# Nanobody substitutions against a Fis family transcriptional regulator

The target is a Fis family transcriptional regulator from Glaciecola.

Target sequence: MNKTVKKLESNLVRALTVACEQAKLEVSGFEWLTHTAEYSNFPKSLLIRCIFDDDASLHKAKDSAHDLTIIRCIHKALLNAGILLQNPKKHVLFDTEQACEREHEGNWKKRIQTRH

Starting nanobody, numbered sequentially along the chain: QVQLVESGGGLVQPGGSLRLSCAASGFFSVFARLNWVRQPPGKGLEWVSDISGRIGKKTYADSVEGRFTIIRDNDKKMVYLQMTSLKTEDTAVYYCARGAGALEGGIYSIGSDYEGQGTQVTVSS

Backbone model:
Amino acid sequence: MNKTVKKLESNLVRALTVACEQAKLEVSGFEWLTHTAEYSNFPKSLLIRCIFDDDASLHKAKDSAHDLTIIRCIHKALLNAGILLQNPKKHVLFDTEQACEREHEGNWKKRIQTRH
Amino acid sequence: QVQLVESGGGLVQPGGSLRLSCAASGFFSVFARLNWVRQPPGKGLEWVSDISGRIGKKTYADSVEGRFTIIRDNDKKMVYLQMTSLKTEDTAVYYCARGAGALEGGIYSIGSDYEGQGTQVTVSS
């Protein structure tokens, strides 16, 4: 990883940490997030996976539009870090620990490698 | 809604063993992933280990793999860190928190969301 990409990833991780901490305060059942990116096609390739405890918490968040709250936290933090997404919704995926246990025996590395 | 309280730290000699405890109270999903992070003197936070909720899938930082074991007791709402073969570089304040360890793309739930004062582990001859 060259110095420019390493600096970009460090900046991105700081911004996503801010977004994650804010979203955890506002959205019950939301636990953590992670990202993948192809830095030769950034930010278009950026995907952010937001992880809830269980399917019920995620359904409840979507029913009350708290999934949109998380997307707004992410968009705001990325903008503050100088990363502009034209359509933030296309960059955010939702998942649950319960689903990962059911489908991939709790193995997030394997599950993330599967496209959504 | 969930509160996490760490305990069990102390002074040990190199090669010694110690068990840290993390007690959870309040609303606590059995699917919640819990982790240990540490802050060595004068340094930033370093992820140590995490454990998934129901099936107990464990992940460790390379620096502690083979020496530390994370343990979860959902009935007691407890998470433990069993440390063996301790080294002076393991000296740190240890915290537990909700979230995951170092996955591809990094971890973003650890940091300012840990609950207590942590518990001090000092490894010194």

All structures and binding outcomes here are computed, and none is measured.

## Mutant 1

Are the binder substitutions R to T at position 98 and Y to I at position 108 predicted to hold the target more firmly than the starting design does?

Result: No, far less firmly. Originally, binder R98 forms a salt bridge with target E31, and binder Y108 rests against target V13. The mutant cannot be placed reliably, and neither substitution can be blamed alone. The starting design remains the incumbent, the best so far.

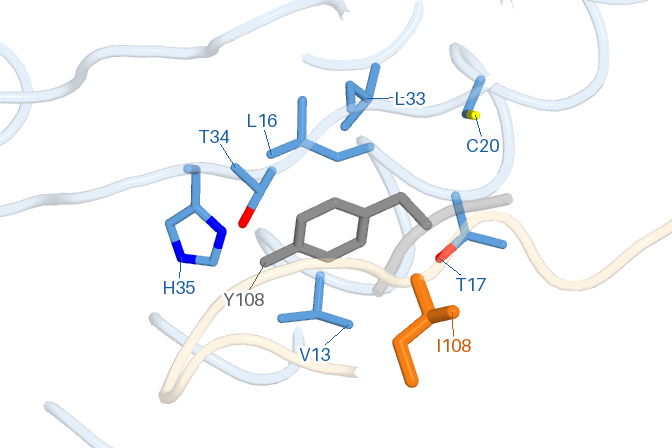
Y to I at position 108 near target V13, L33 and T34, with the old side chain gray, the new one orange and target residues blue. In every panel, a dashed line is a polar contact in that particular model; the discussion ignores those that don't recur across predictions.

## Mutant 2

Is S to D at position 52, with S to T at position 112, a favourable change for predicted binding?

Result: No, strongly unfavourable. Binder S52, in CDR2, only grazes target E101, as binder S112 does target E21. No dependable binding mode emerges for the mutant. Repulsion between the new aspartate and target E101 is one possible cause.

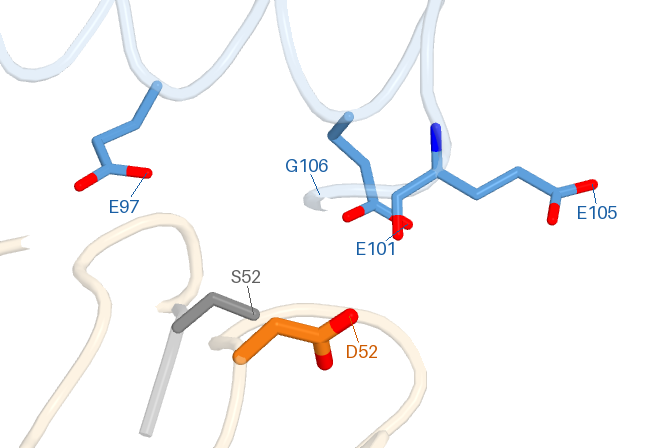
S to D at position 52, with target E97, E101, E105 and G106.

## Mutant 3

Can R to T at position 54, with S to L at position 112, be regarded as beneficial for modelled engagement?

Result: Yes, and this mutant becomes the incumbent. In CDR2, T54 replaces a salt bridge to target E101 with a hydrogen bond and keeps the backbone bond. Binder L112 makes no lasting contact.

The pose also shifts. Binder I107 meets target K109 and I112, and binder Y108 takes over from G106 in bonding to target T34. Binder G105 and S109 lose target H35 and K24, respectively. Either substitution could underlie the gain.

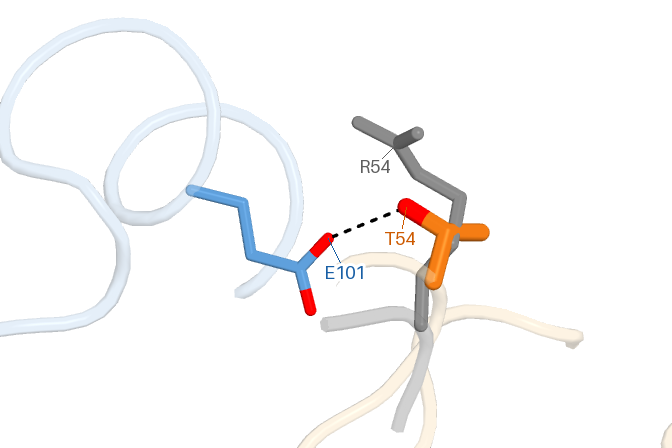
R to T at position 54, with target E101.

## Mutant 4

How is A to I at position 100, with L to W at position 103, expected to fare against the incumbent?

Result: It fares far worse. Binder A100 and L103 both lie against target W32, and L103 also reaches target W108. The mutant has no trustworthy placement. Both replacements are hydrophobic but larger, so crowding is a plausible explanation.

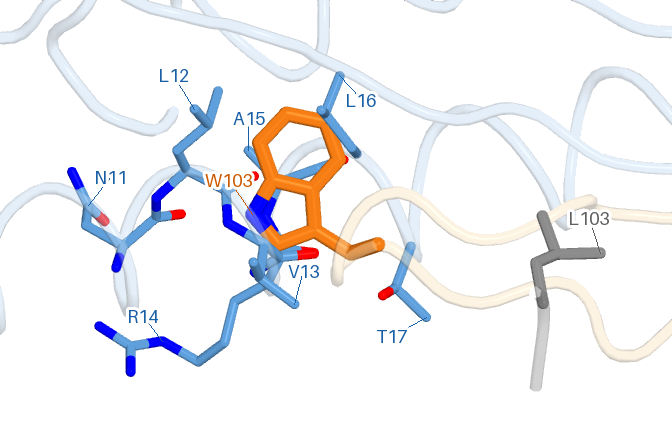
L to W at position 103, overlaid on the earlier design's pose, with target N11 through T17.

## Mutant 5

In brief, what is the predicted binding consequence of S to H at position 52 with R to D at position 98?

Result: A steep decline. In the incumbent, binder S52 skims target E101 and binder R98 pairs with target E31. The mutant's contacts are uncertain, but reversing the charge at 98 probably turns attraction into repulsion. The bulkier histidine may also contribute.

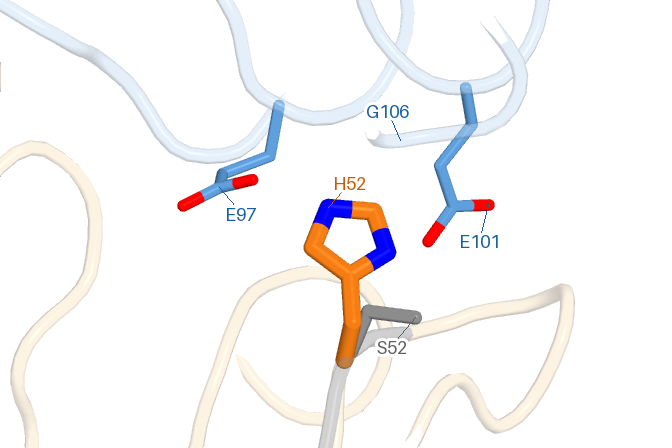
S to H at position 52, overlaid on the earlier design's pose, with target E97, E101 and G106.

## Mutant 6

Would S to D at position 29, with A to V at position 100, make predicted binding weaker or stronger?

Result: Much weaker, most likely. Binder S29, in CDR1, touches target D53 and hydrogen-bonds to target D54, while binder A100 meets target W32. No reliable complex is obtained. Aspartate may repel the two target acids, or valine may crowd the tryptophan.

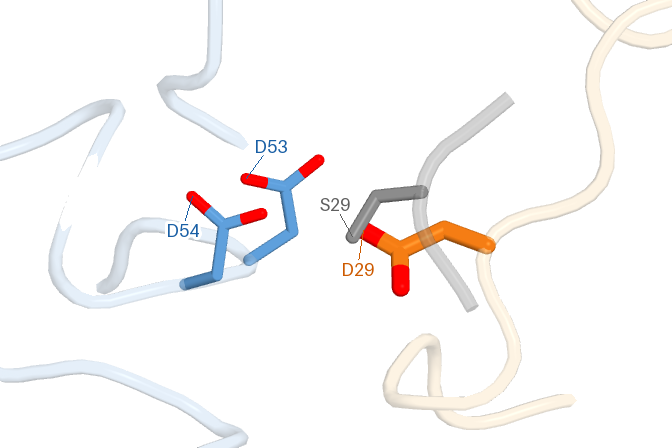
S to D at position 29, with target D53 and D54.

## Mutant 7

Is G to I at position 53, with L to Q at position 103, expected to hold the target more firmly than the incumbent does?

Result: No, far less firmly. Binder G53, in CDR2, makes a backbone hydrogen bond to target E101, and binder L103 contacts target W32 and W108. The mutant's pose is unresolved. Isoleucine could strain the loop, and polar glutamine may suit the aromatic rings poorly.

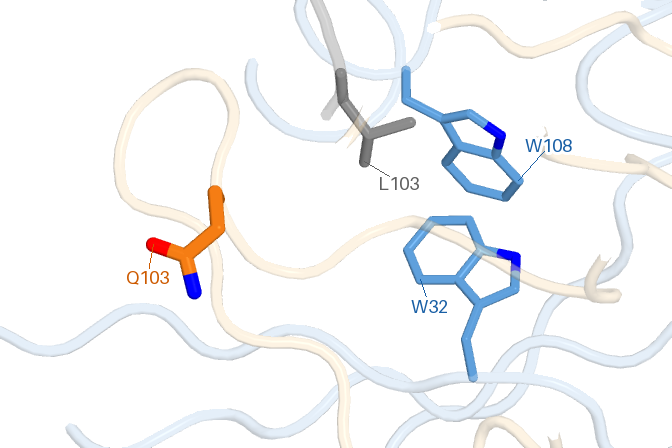
L to Q at position 103, overlaid on the earlier design's pose, with target W32 and W108.

## Mutant 8

Is G to R at position 111 a favourable change for computed binding?

Result: No, strongly unfavourable. Binder G111 makes a backbone hydrogen bond to target K24. Arginine instead touches target T17 and forms a salt bridge with target E21.

Elsewhere, binder E104 gains a salt bridge to target K109, but binder L103, I107 and S109 lose contact with target W108, K109 and W32, respectively. The new charge pairs apparently cannot compensate for the disturbed fit.

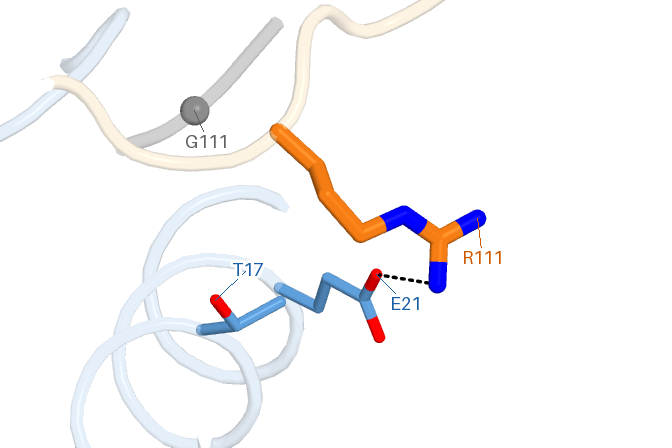
G to R at position 111, with target T17 and E21 and the old binder overlaid on the new pose.

## Mutant 9

Can Y to S at position 108, with S to G at position 109, be regarded as beneficial for predicted engagement?

Result: Yes, and both substitutions enter the incumbent. Binder S108 gives up tyrosine's contact with target V13 but retains the backbone hydrogen bond to target T34. Binder S109 rests on target W32, whereas G109 merely brushes target W32 and L33. These lighter contacts do not explain the gain.

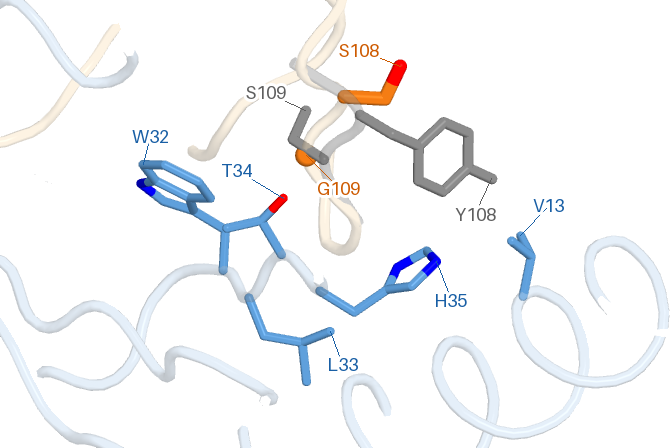
Y to S at position 108 and S to G at position 109, with target V13, W32, L33 and T34.

## Mutant 10

How is I to T at position 55, with E to G at position 104, predicted to fare against the incumbent?

Result: It fares far worse. Binder I55, in CDR2, lies against target E101 and E105, while binder E104 has only marginal contact with target N107 and K109. Without a dependable structure for the mutant, the cause stays unclear.

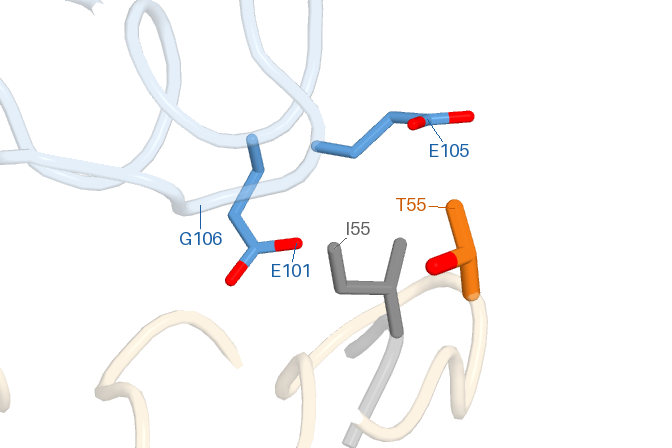
I to T at position 55, with target E101, E105 and G106.

## Mutant 11

In brief, what is the modelled binding consequence of A to Y at position 32 with L to R at position 103?

Result: A steep decline. The binder adopts a different pose. In CDR1, A32 grazes target D53, whereas Y32 meets target V13, L33 and H35, hydrogen-bonding to the last. Binder R103 leaves leucine's site at target W32 and W108 and only skims target E9 and H35. Losing that hydrophobic anchor may drive the move.

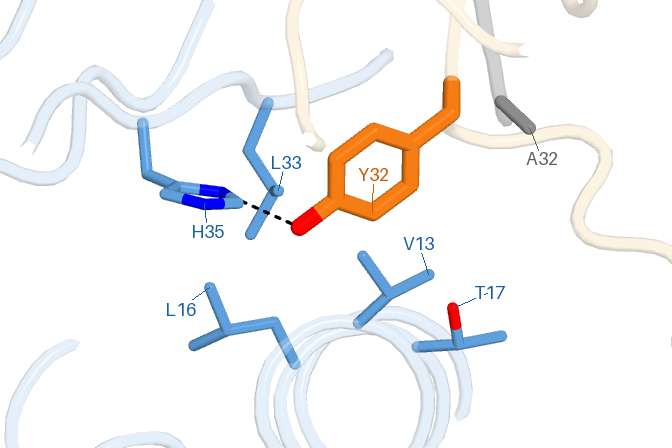
A to Y at position 32, with target V13, L33 and H35 and the old binder overlaid on the new pose.

## Mutant 12

Would G to A at position 111 make predicted binding weaker or stronger?

Result: Much weaker, most likely. Alanine loses glycine's backbone bond to target K24 and finds no stable contact. Neighbouring binder I110 loses target V13 and its backbone pairing with target L33. Since both alanine and arginine do badly, this position probably needs glycine's small size or backbone freedom.

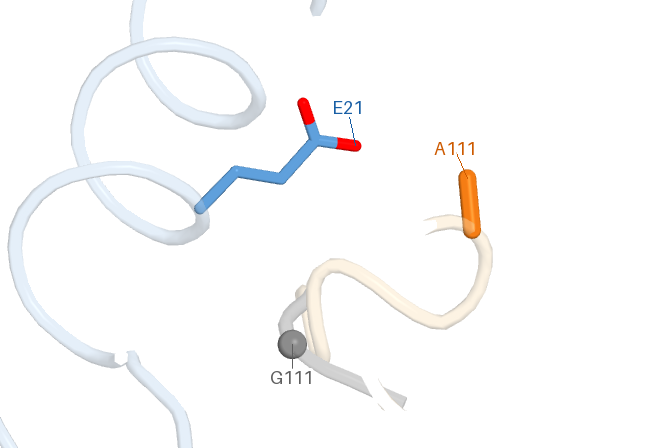
G to A at position 111, with target E21 and the old binder overlaid on the new pose.

## Mutant 13

Is A to K at position 32 predicted to hold the target more firmly than the incumbent does?

Result: Yes, more firmly, making this the new incumbent. Where alanine hardly reaches target D53, lysine lies against it and forms salt bridges with both target E31 and D53. Binder F31 loses contact with target D54, but placing a long, positive side chain by two acids appears to outweigh that.

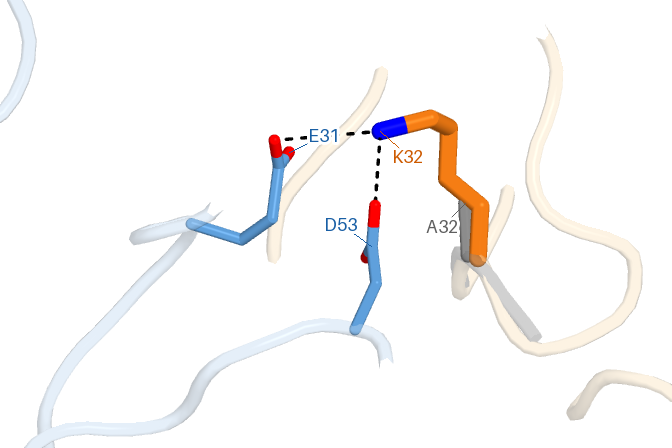
A to K at position 32, with target E31 and D53.

## Mutant 14

Is I to G at position 55 a favourable change for computed binding?

Result: It is roughly neutral, and the incumbent keeps I55. Glycine loses the backbone bond to target E101 and the contacts with target E101 and E105. New contacts may compensate: binder F31, T54 and E104 settle against target E97, E101 and K109, respectively. Losing isoleucine's bulk therefore seems insufficient to explain mutant 10.

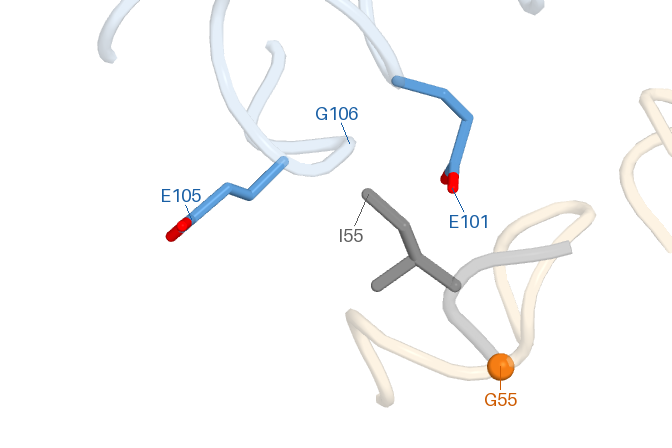
I to G at position 55, with target E101, E105 and G106.

## Mutant 15

Can G to K at position 53, with G to E at position 111, be regarded as beneficial for modelled engagement?

Result: No, it is severely detrimental. Binder G53 and G111 make backbone hydrogen bonds to target E101 and K24, respectively, and the mutant cannot be positioned with certainty. Mutants 8 and 12 suggest that replacing G111 could suffice, leaving the effect at 53 unknown.

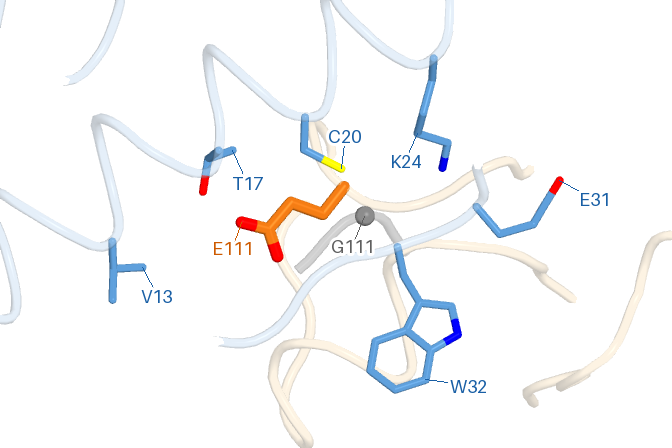
G to E at position 111, overlaid on the earlier design's pose, with target T17, C20 and K24.

## Mutant 16

How is G to P at position 99, with G to Y at position 111, expected to fare against the incumbent?

Result: It fares far worse. Binder G99 lightly touches target E31 and W32, and binder G111 bonds to target K24. No convincing arrangement emerges. Tyrosine probably disrupts a site that disfavours even alanine, and proline may further restrict the backbone.

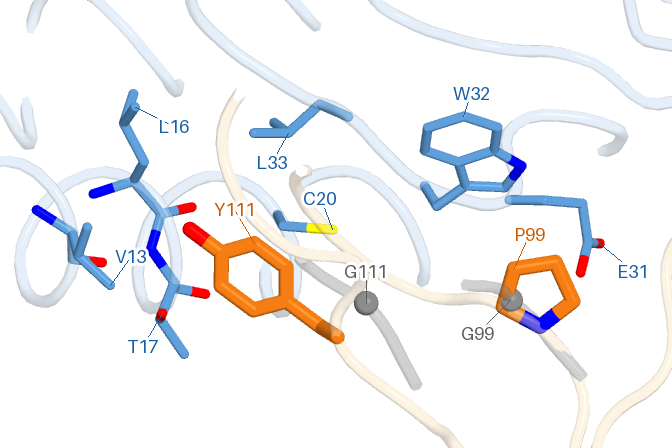
G to Y at position 111 and G to P at position 99, overlaid on the earlier design's pose, with target T17, C20, E31 and W32.

## Mutant 17

In brief, what is the predicted binding consequence of R to S at position 98 with G to D at position 99?

Result: A steep decline. Binder R98 normally pairs with target E31, with binder G99 close by. The mutant's geometry is uncertain, but removing a positive charge and adding a negative one beside that glutamate is likely to be costly.

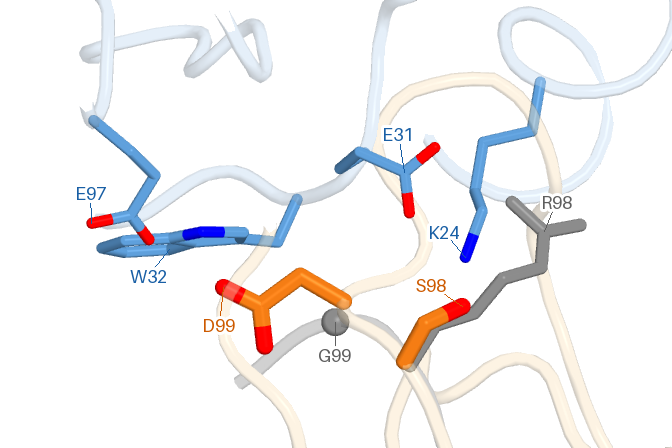
R to S at position 98 and G to D at position 99, overlaid on the earlier design's pose, with target K24, E31, W32 and E97.

## Mutant 18

Would L to V at position 103, with D to N at position 113, make predicted binding weaker or stronger?

Result: Weaker, most likely. Like leucine, binder V103 contacts target W32 and W108, though the shorter side chain may fit less snugly. At binder position 113, a salt bridge to target K24 becomes a hydrogen bond. Either change could account for the loss.

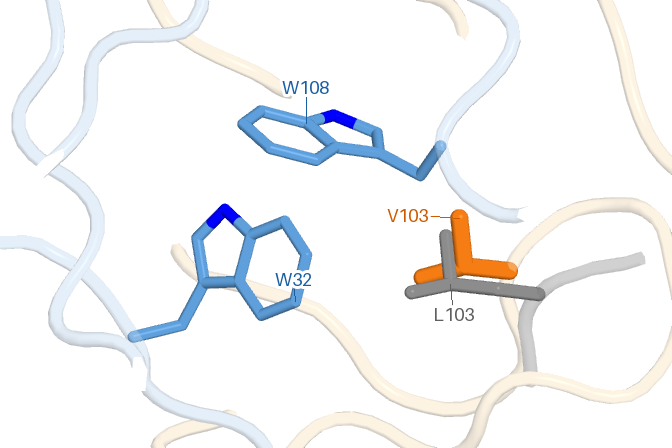
L to V at position 103, with target W32 and W108.

## The best design and what the target favours

Mutant 13 ranks best overall, with a confidently modelled interface and far better predicted binding than the start. It carries A to K at position 32, R to T at position 54, Y to S at position 108, S to G at position 109 and S to L at position 112.

Final sequence: QVQLVESGGGLVQPGGSLRLSCAASGFFSVFKRLNWVRQPPGKGLEWVSDISGTIGKKTYADSVEGRFTIIRDNDKKMVYLQMTSLKTEDTAVYYCARGAGALEGGISGIGLDYEGQGTQVTVSS

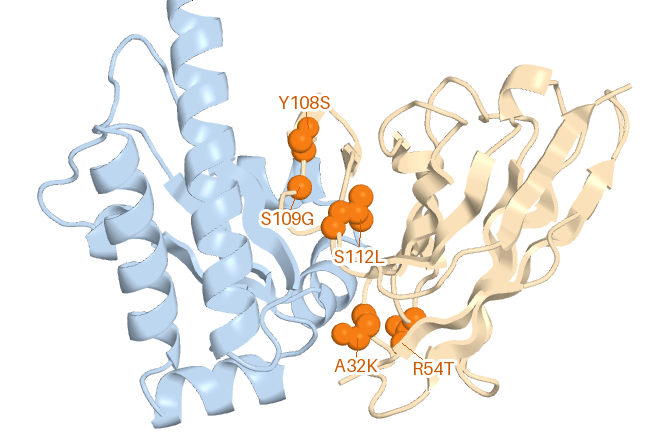
The whole final complex, with the target pale blue, the binder pale orange and side chains that differ from the start as orange spheres.

The predictions favour complementary charges: binder K32 at target E31 and D53, binder R98 at target E31, binder R33 at target E97, and binder D113 at target K24. Only K32 has its benefit isolated. Small polar side chains also suit the acidic patches, with binder S29 bonding to target D54 and binder T54 to target E101.

Hydrophobic contacts appear to depend on size. The favoured design sets a small A100 against target W32 and a mid-sized L103 against target W32 and W108. Binder I107 meets target K109 and I112, while binder I110 covers target V13, L16, T17, C20 and L33, although neither isoleucine is varied.

Backbone bonds complete the modelled interface, linking binder positions 53 to 55 with target E101, and binder 108, 110 and 111 with target T34, L33 and K24. Large side chains seem dispensable at 55 and 108. The predictions argue against placing acids beside the target's acids, enlarging binder A100 or replacing L103, although those substitutions all come paired with others. Most directly, they favour keeping glycine at binder position 111.